The target is an Enterobacteriaceae adhesin.

Target sequence: MKKIVLGLTLLASAFNVMAIGHCDKVIVEDSILNTGEITSQGVSKYPLEFLENGNLMMIKMHGVNFDFQTSPVRNDKWKEGDKMQMRTGLIETSEASNQLIYIKDGETYSGIQMVIKVSGKQRSLMGVDCVVDSE

Starting nanobody, numbered sequentially: QVQLVESGGGSVQAGGSLRLSCAASGYTFSILKIAWFRQAPGKGDERVAVIRRYSGRTNYADSVKGRFTISQDNAKNTVYLQMNSLKPEDTALYYCASLRLTLSPSPEINWGQGTQVTVSS

Structure prediction before any mutation:
């Protein structure tokens, strides 16, 4: 941990909570953007790995990294008396759009979804029942 | 779209058992969780049991733990609630709901219409 400078600079230092985990089951769906035609559905043979630290969500899948800066936490309820925490992220370039949405339900990252849009095609990757790794 | 249809409700005496079914149809591929809720007259809704579709892990409300068991048959897209040692306070409309992530930034939640359970003393 870096030295903490107190006083007027206290707001420039923050203690971040970090979670590192993975999803062994990743659901994949491909489609054509213009028509909505689903061209394939299946389960990836590669896990989704993630690191969440504050408003950063880093996703790695089959050697490819996506570094999302995420929205503030949004709360959602399944019904009265329950609370899900959601965050979103977006990485856009001239060639591609990568969208993130994920849900925490208690200790569990119950769904981590990326939607990749490139060249008129869409791939949806959804890690399900993801776990946080032990430190 | 996901449609959910409940069945198996009815009247039983205290101490009895019932098994509810929740049949899912439509686009079910990416359903993450299915839950049973209940609503008693004059009370708010209570989530009584949840099953995670892909792992089979379950969670229960304290009020039903040890008496109710949620299970699934994914080949039939059906979720069950086995209710044992029923009490008059278990009298409620029981309904299921599914949670599915979508391409939009909000999850899709679909609700069944429910099936009535009445437990007489």
């Amino acid at each position: 941990m870096k030295k903490i400078v107190l006083g007027l600079t206290l707001l420039a230092s923050a203690f971040n909570v970090m979670a590192i985990g993975h999803c062994d089951k990743v659901i994949v769906e491909d489609s054509i953007l213009n028509t909505g035609e689903i061209t394939s559905q299946g389960v990836s043979k590669y896990p989704l790995e993630f690191l969440e630290n504050g408003n950063l969500m880093m996703i790695k899948m089959h050697g490819v990294n996506f570094d999302f800066q995420t929205s503030p936490v949004r709360n959602d309820k399944w019904k009265e008396g329950d609370k899900m925490q959601m965050r979103t992220g977006l990485i856009e370039t001239s060639e591609a759009s990568n969208q993130l949405i994920y849900i925490k339900d208690g200790e569990t990252y119950s769904g981590i979804q990326m939607v990749i849009k490139v060249s008129g095609k869409q791939r949806s990757l959804m890690g399900v029942d993801c776990v946080v790794d032990s430190e | 779209q996901v449609q959910l249809v409940e069945s198996g409700g009815g009247s039983v005496q205290a101490g009895g058992s019932l098994r509810l079914s929740c049949a899912a149809s439509g686009y079910t591929f990416s359903i993450l969780k299915i839950a049973w809720f209940r609503q008693a007259p004059g009370k708010g809704d209570e989530r009584v049991a949840v099953i995670r579709r892909y792992s089979g892990r379950t969670n229960y409300a304290d009020s039903v733990k040890g008496r109710f068991t949620i299970s699934q048959d994914n080949a039939k897209n059906t979720v069950y609630l086995q209710m044992n040692s029923l009490k008059p306070e278990d009298t409620a409309l029981y309904y299921c709901a599914s949670l599915r992530l979508t391409l939009s930034p909000s999850p899709e939640i679909n609700w069944g219409q429910g099936t009535q359970v009445t437990v007489s003393s």

Nothing here was measured; all structures and binding effects are computational predictions.

## Design 1

We swap serine 55 to arginine in CDR2 and leucine 99 to tryptophan in CDR3. The serine hydrogen-bonds to target Asp129, and the leucine rests against target Trp78 and Met84. With these swaps, predicted binding comes out weaker than for the starting nanobody, our template. No reliable pose emerges; perhaps one or both replacements are too bulky.

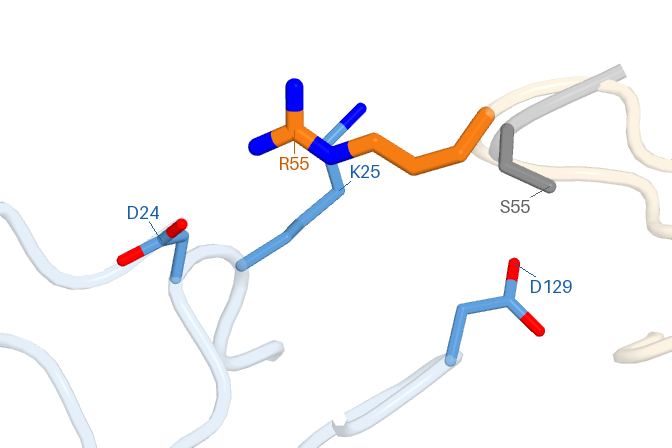
Serine 55 to arginine, overlaid on the template's pose near target Asp24, Lys25 and Asp129, with the old side chain gray, the new orange and the target blue. The close-ups each come from a single predicted structure, whose polar contacts are dashed; only those that persist from model to model count as bonds in the text.

## Design 2

Phenylalanine 29 to tyrosine in CDR1 alters a contact with target Ile27 and Gln41, while arginine 52 to lysine in CDR2 replaces a hydrogen-bond partner of target Thr108. Introduced together, they lower predicted affinity. Both swaps are chemically conservative, but the pose is too uncertain to explain the loss.

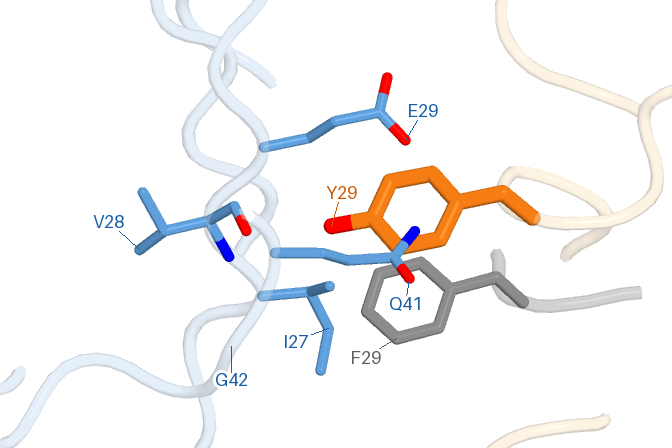
Phenylalanine 29 to tyrosine beside target Ile27, Glu29 and Gln41.

## Design 3

Consider tyrosine 27 to arginine, where CDR1 hydrogen-bonds to target Glu29, with leucine 99 to arginine, against target Trp78 and Met84. Modelled binding worsens greatly, and no pose is convincing. Burying a charge in the leucine's hydrophobic site is one plausible cause.

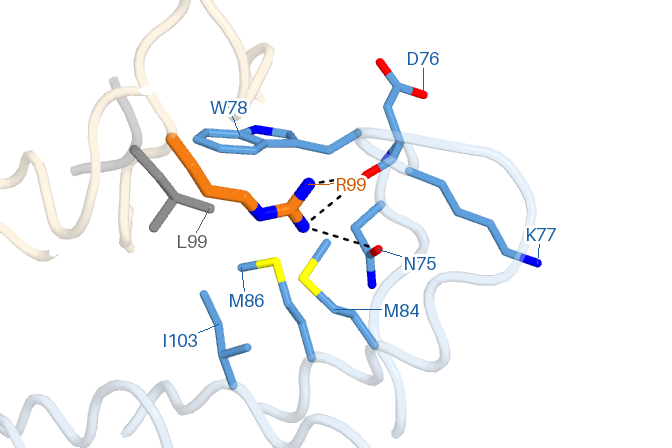
Leucine 99 to arginine among target Trp78, Met84 and Ile103.

## Design 4

In CDR3, we swap leucine 101 to isoleucine and leucine 103 to proline. The first leucine touches target Ile103, Gly111 and Gln113, the second Val115 and Gln122. Computed binding comes out about equal, so the template stays. The isoleucine reaches target Ile101 and Met126 but leaves Gly111, and the proline keeps only Val115; gains and losses may cancel.

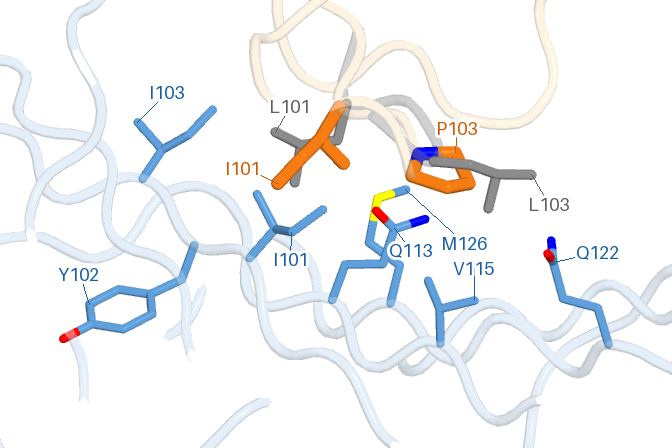
Leucine 101 to isoleucine and leucine 103 to proline near target Ile101, Val115 and Met126.

## Design 5

Serine 98 to threonine and proline 105 to valine change CDR3 residues that only graze the target, at Trp78 and around Arg74 respectively. Predicted affinity is roughly conserved, and the template stands. Both replacements remain peripheral, which probably explains why little changes.

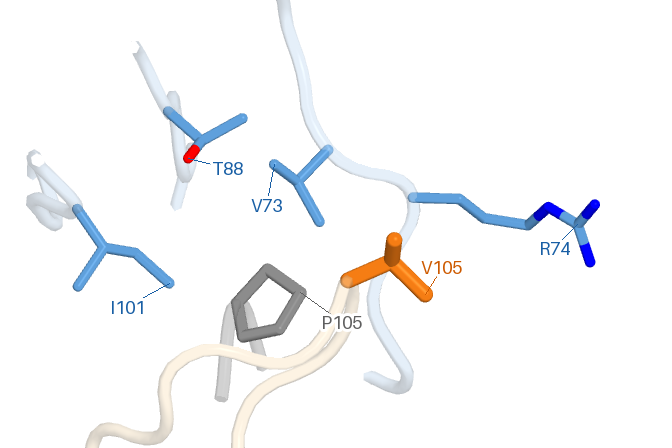
Proline 105 to valine near target Val73 and Arg74.

## Design 6

Take tyrosine 54 to tryptophan and arginine 57 to lysine, both in CDR2. The tyrosine lies against target Lys25, Ile27 and Val128; the arginine has no lasting partner. The pair improves modelled binding and becomes the template. The tryptophan keeps that packing and adds a backbone hydrogen bond to target Lys25. The new lysine stays unengaged, suggesting the larger ring helps, though neither swap is tested alone.

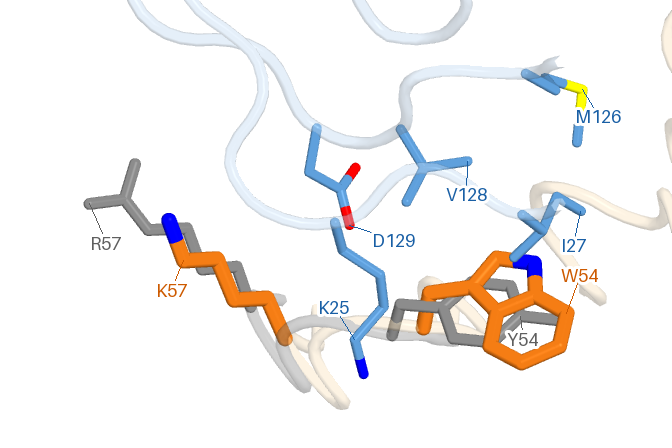
Tyrosine 54 to tryptophan and arginine 57 to lysine, with target Lys25, Ile27 and Val128.

## Design 7

Next come isoleucine 34 to threonine, where CDR1 brushes target Trp78, and leucine 103 to valine, currently against target Gln99 and Val115. Predicted binding comes out weaker than the template's. The threonine loses touch, while the valine keeps Val115 and gains a backbone hydrogen bond to Gln99. These contacts hardly explain the decline.

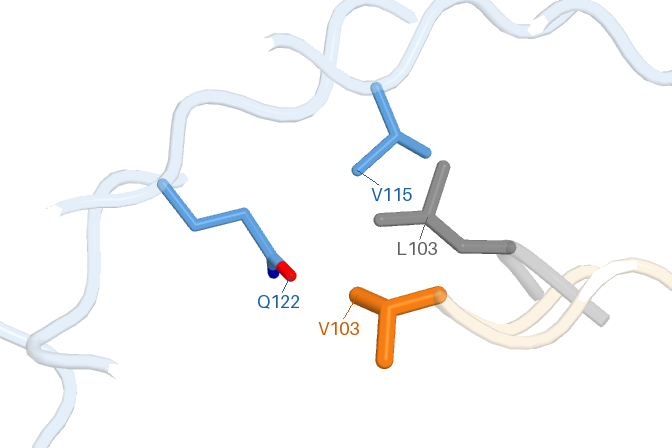
Leucine 103 to valine near target Val115 and Gln122, with the template overlaid on the new pose.

## Design 8

Alanine 35 to leucine enlarges a CDR1 residue against target Trp78, and serine 106 to leucine replaces a CDR3 residue hydrogen-bonded to target Arg74. Together they severely compromise computed affinity. Without a dependable pose, crowding of Trp78 and loss of the bond are only possibilities.

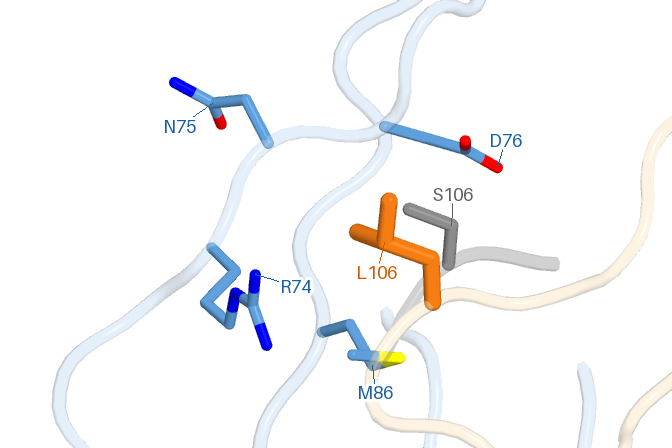
Serine 106 to leucine beside target Arg74, Asp76 and Met86.

## Design 9

Consider leucine 32 to alanine, where CDR1 covers target Gly111, Met126 and Val128, with serine 106 to tyrosine, again at the bond to target Arg74. Predicted binding falls sharply, leaving the pose unresolved. Alanine may leave a hydrophobic gap, and position 106 may lack room for bulk.

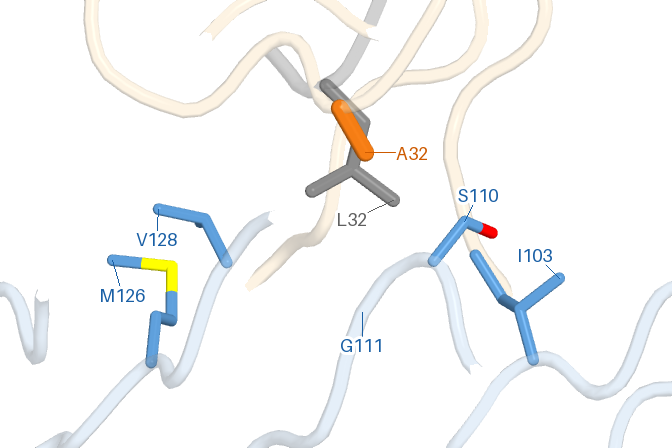
Leucine 32 to alanine near target Gly111, Met126 and Val128.

## Design 10

We swap lysine 33 to alanine in CDR1 and serine 104 to aspartate in CDR3. The lysine lies along target Trp78 and forms a salt bridge with Asp105; the serine skims target Ile101. Modelled binding comes out weaker. The pose shifts and both replacements make only glancing contact, so losing the lysine's packing and charge pairing is a plausible cost.

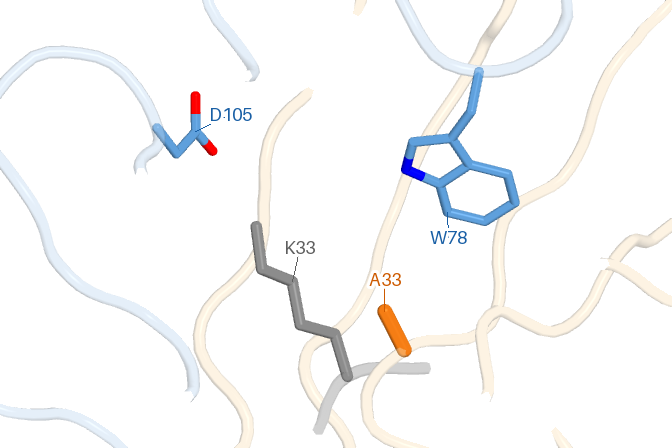
Lysine 33 to alanine beside target Trp78 and Asp105.

## Design 11

Leucine 32 to isoleucine and leucine 101 to proline alter two residues that share target Gly111 and Met126. Introduced into the template, they reduce predicted affinity. The binder shifts, taking the isoleucine to target Met84 and Ile103 and the proline to Met86 and Ile101, while binder Tyr27 loses its hydrogen bond. Shape seems to matter here as well as hydrophobicity.

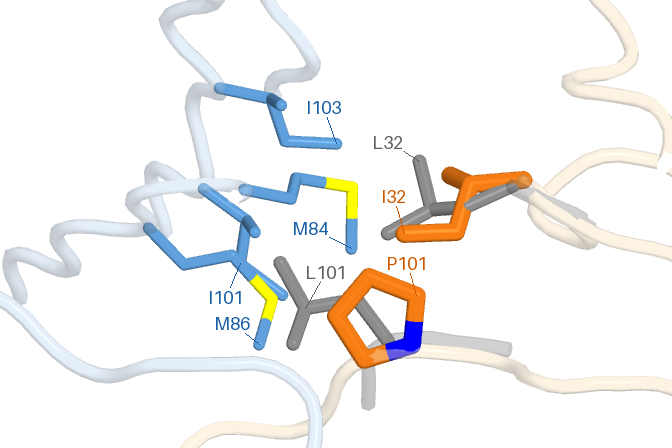
Leucine 32 to isoleucine and leucine 101 to proline near target Met84, Met86, Ile101 and Ile103, with the template overlaid on the new pose.

## Design 12

Take tyrosine 27 to glutamate, at the hydrogen bond to target Glu29, and threonine 102 to aspartate, where CDR3 grazes target Ile101 and Gln113. These worsen computed binding. The glutamate disengages, possibly repelled by the like charge of Glu29, and the aspartate remains marginal.

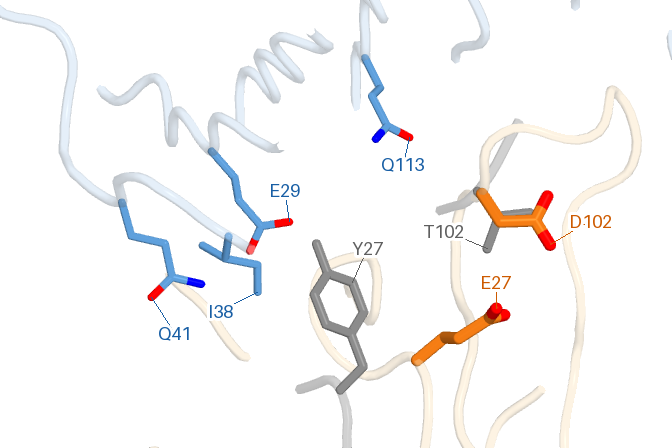
Tyrosine 27 to glutamate and threonine 102 to aspartate, with target Glu29 and Gln113.

## Design 13

In CDR3, we swap serine 104 to lysine and proline 107 to alanine. The serine brushes target Ile101, and the proline sits against target Asp76 and Met86. Predicted binding comes out stronger, making this the template. The lysine forms a backbone hydrogen bond to target Gln99, and binder Pro105 settles onto target Gln99 and Ile101, although the alanine touches little and the bond to target Arg74 disappears. The loop may simply seat better.

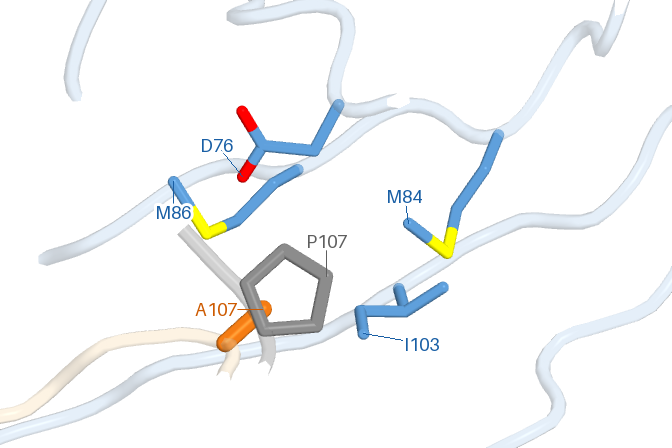
Proline 107 to alanine near target Asp76, Met86 and Ile103.

## Design 14

Leucine 103 to phenylalanine and isoleucine 109 to glycine change CDR3 residues that respectively rest on target Val115 and skim Lys77. Together they give a far lower modelled affinity. The pose shifts, with the ring against target Thr88, Gln99, Leu100 and Ile101 and the glycine out of contact. The ring may displace the loop, or glycine may loosen it.

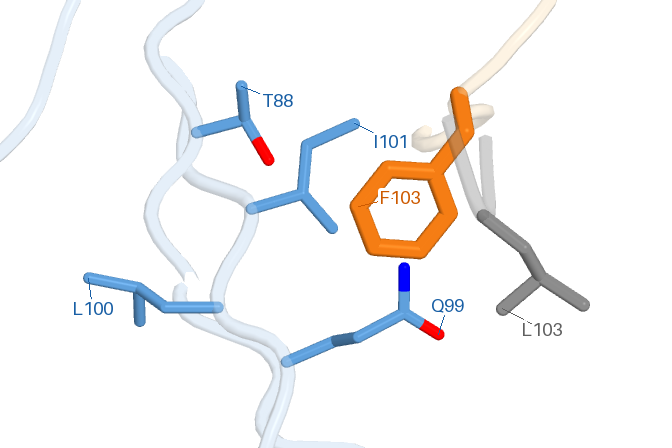
Leucine 103 to phenylalanine near target Thr88, Gln99 and Ile101, with the template overlaid on the new pose.

## Design 15

Consider tryptophan 54 to tyrosine, against target Lys25, Ile27 and Val128, with leucine 101 to isoleucine, now spanning target Ile101, Ile103, Gly111, Gln113 and Met126. The pair worsens predicted binding. The tyrosine lacks the backbone bond to Lys25, and the isoleucine misses Met126; either loss could contribute.

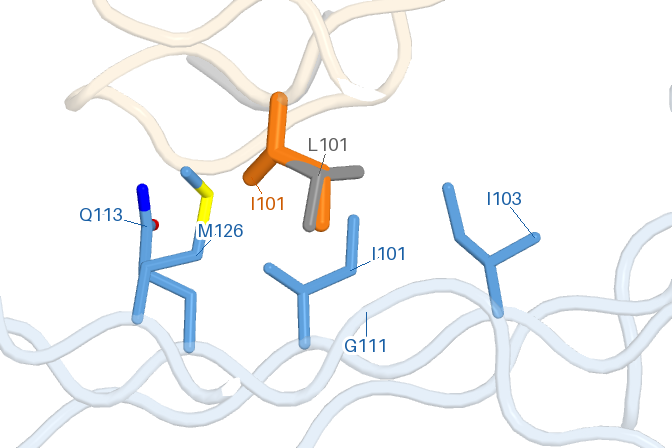
Leucine 101 to isoleucine among target Ile101, Ile103 and Met126.

## Design 16

Here serine 55 to glycine, at the hydrogen bonds to target Asp129, accompanies leucine 101 to isoleucine on the patch just described. Computed binding comes out weaker than the template's. The glycine forms neither bond, and the isoleucine loses target Ile101 and Met126. Since design 4 tolerated isoleucine in another context, the serine's bonds may well matter.

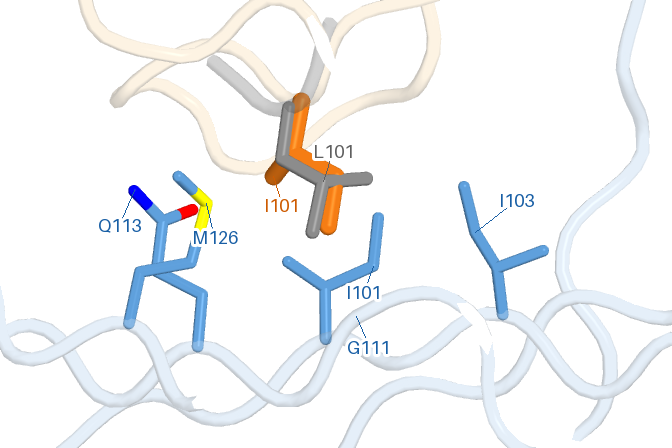
Leucine 101 to isoleucine beside target Gly111, Gln113 and Met126.

## Design 17

Leucine 101 to phenylalanine, on that same patch, joins alanine 107 to tyrosine, where the alanine lightly touches target Asp76, Met86, Ile101 and Ile103. Introduced together, they improve predicted affinity and are kept. The phenylalanine retains the leucine's contacts and adds target Ile112. The tyrosine hydrogen-bonds to target Asp76 and presses against Met84, Met86, Ile101 and Ile103. Together the rings probably cover this largely hydrophobic surface more fully.

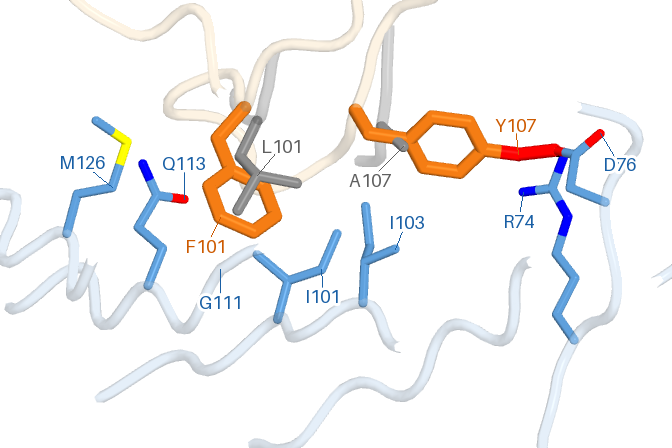
Leucine 101 to phenylalanine and alanine 107 to tyrosine, with target Asp76, Ile101, Ile103 and Met126.

## What the predictions favor

Design 17 is the best overall, with predicted binding far stronger than at the start. It carries Trp54, Lys57, Phe101, Lys104 and Tyr107.

Final sequence: QVQLVESGGGSVQAGGSLRLSCAASGYTFSILKIAWFRQAPGKGDERVAVIRRWSGKTNYADSVKGRFTISQDNAKNTVYLQMNSLKPEDTALYYCASLRFTLKPSYEINWGQGTQVTVSS

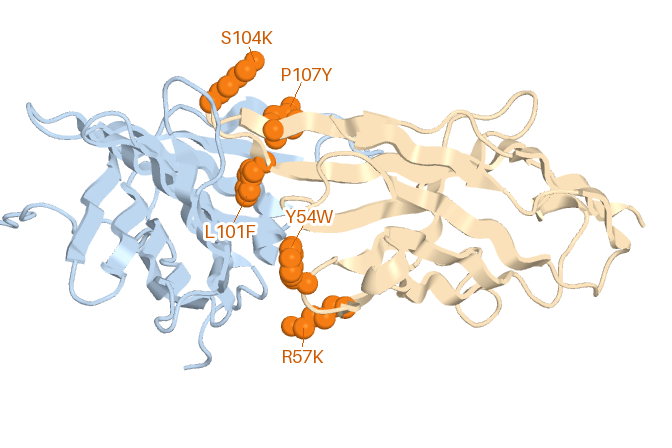
The final complex, with the target pale blue, the binder pale orange and side chains that differ from the start as orange spheres.

Because swaps came in pairs, preferences at single positions are inferences. The predictions favor aromatic rings across the target's strands: binder Trp54 over target Lys25, Ile27 and Val128, and binder Phe101 and Tyr107 around target Ile101 and Ile103, with the tyrosine also bonding to Asp76.

Around target Trp78, they favor keeping the binder's small Ala35, hydrophobic Leu99 and framework Phe37, along with Lys33, which pairs with target Asp105. Binder Leu32 suits the patch at target Met126, while binder Tyr27 and Ser55 supply hydrogen bonds to target Glu29 and Asp129.

On the binder, the predictions argue against charge at 27 or 99, extra bulk at 35, 55, 99, 103 or 106, alanine at 32 or 33, proline at 101, and glycine at 55 or 109. A larger side chain seems to help where it extends existing packing and leaves the pose intact.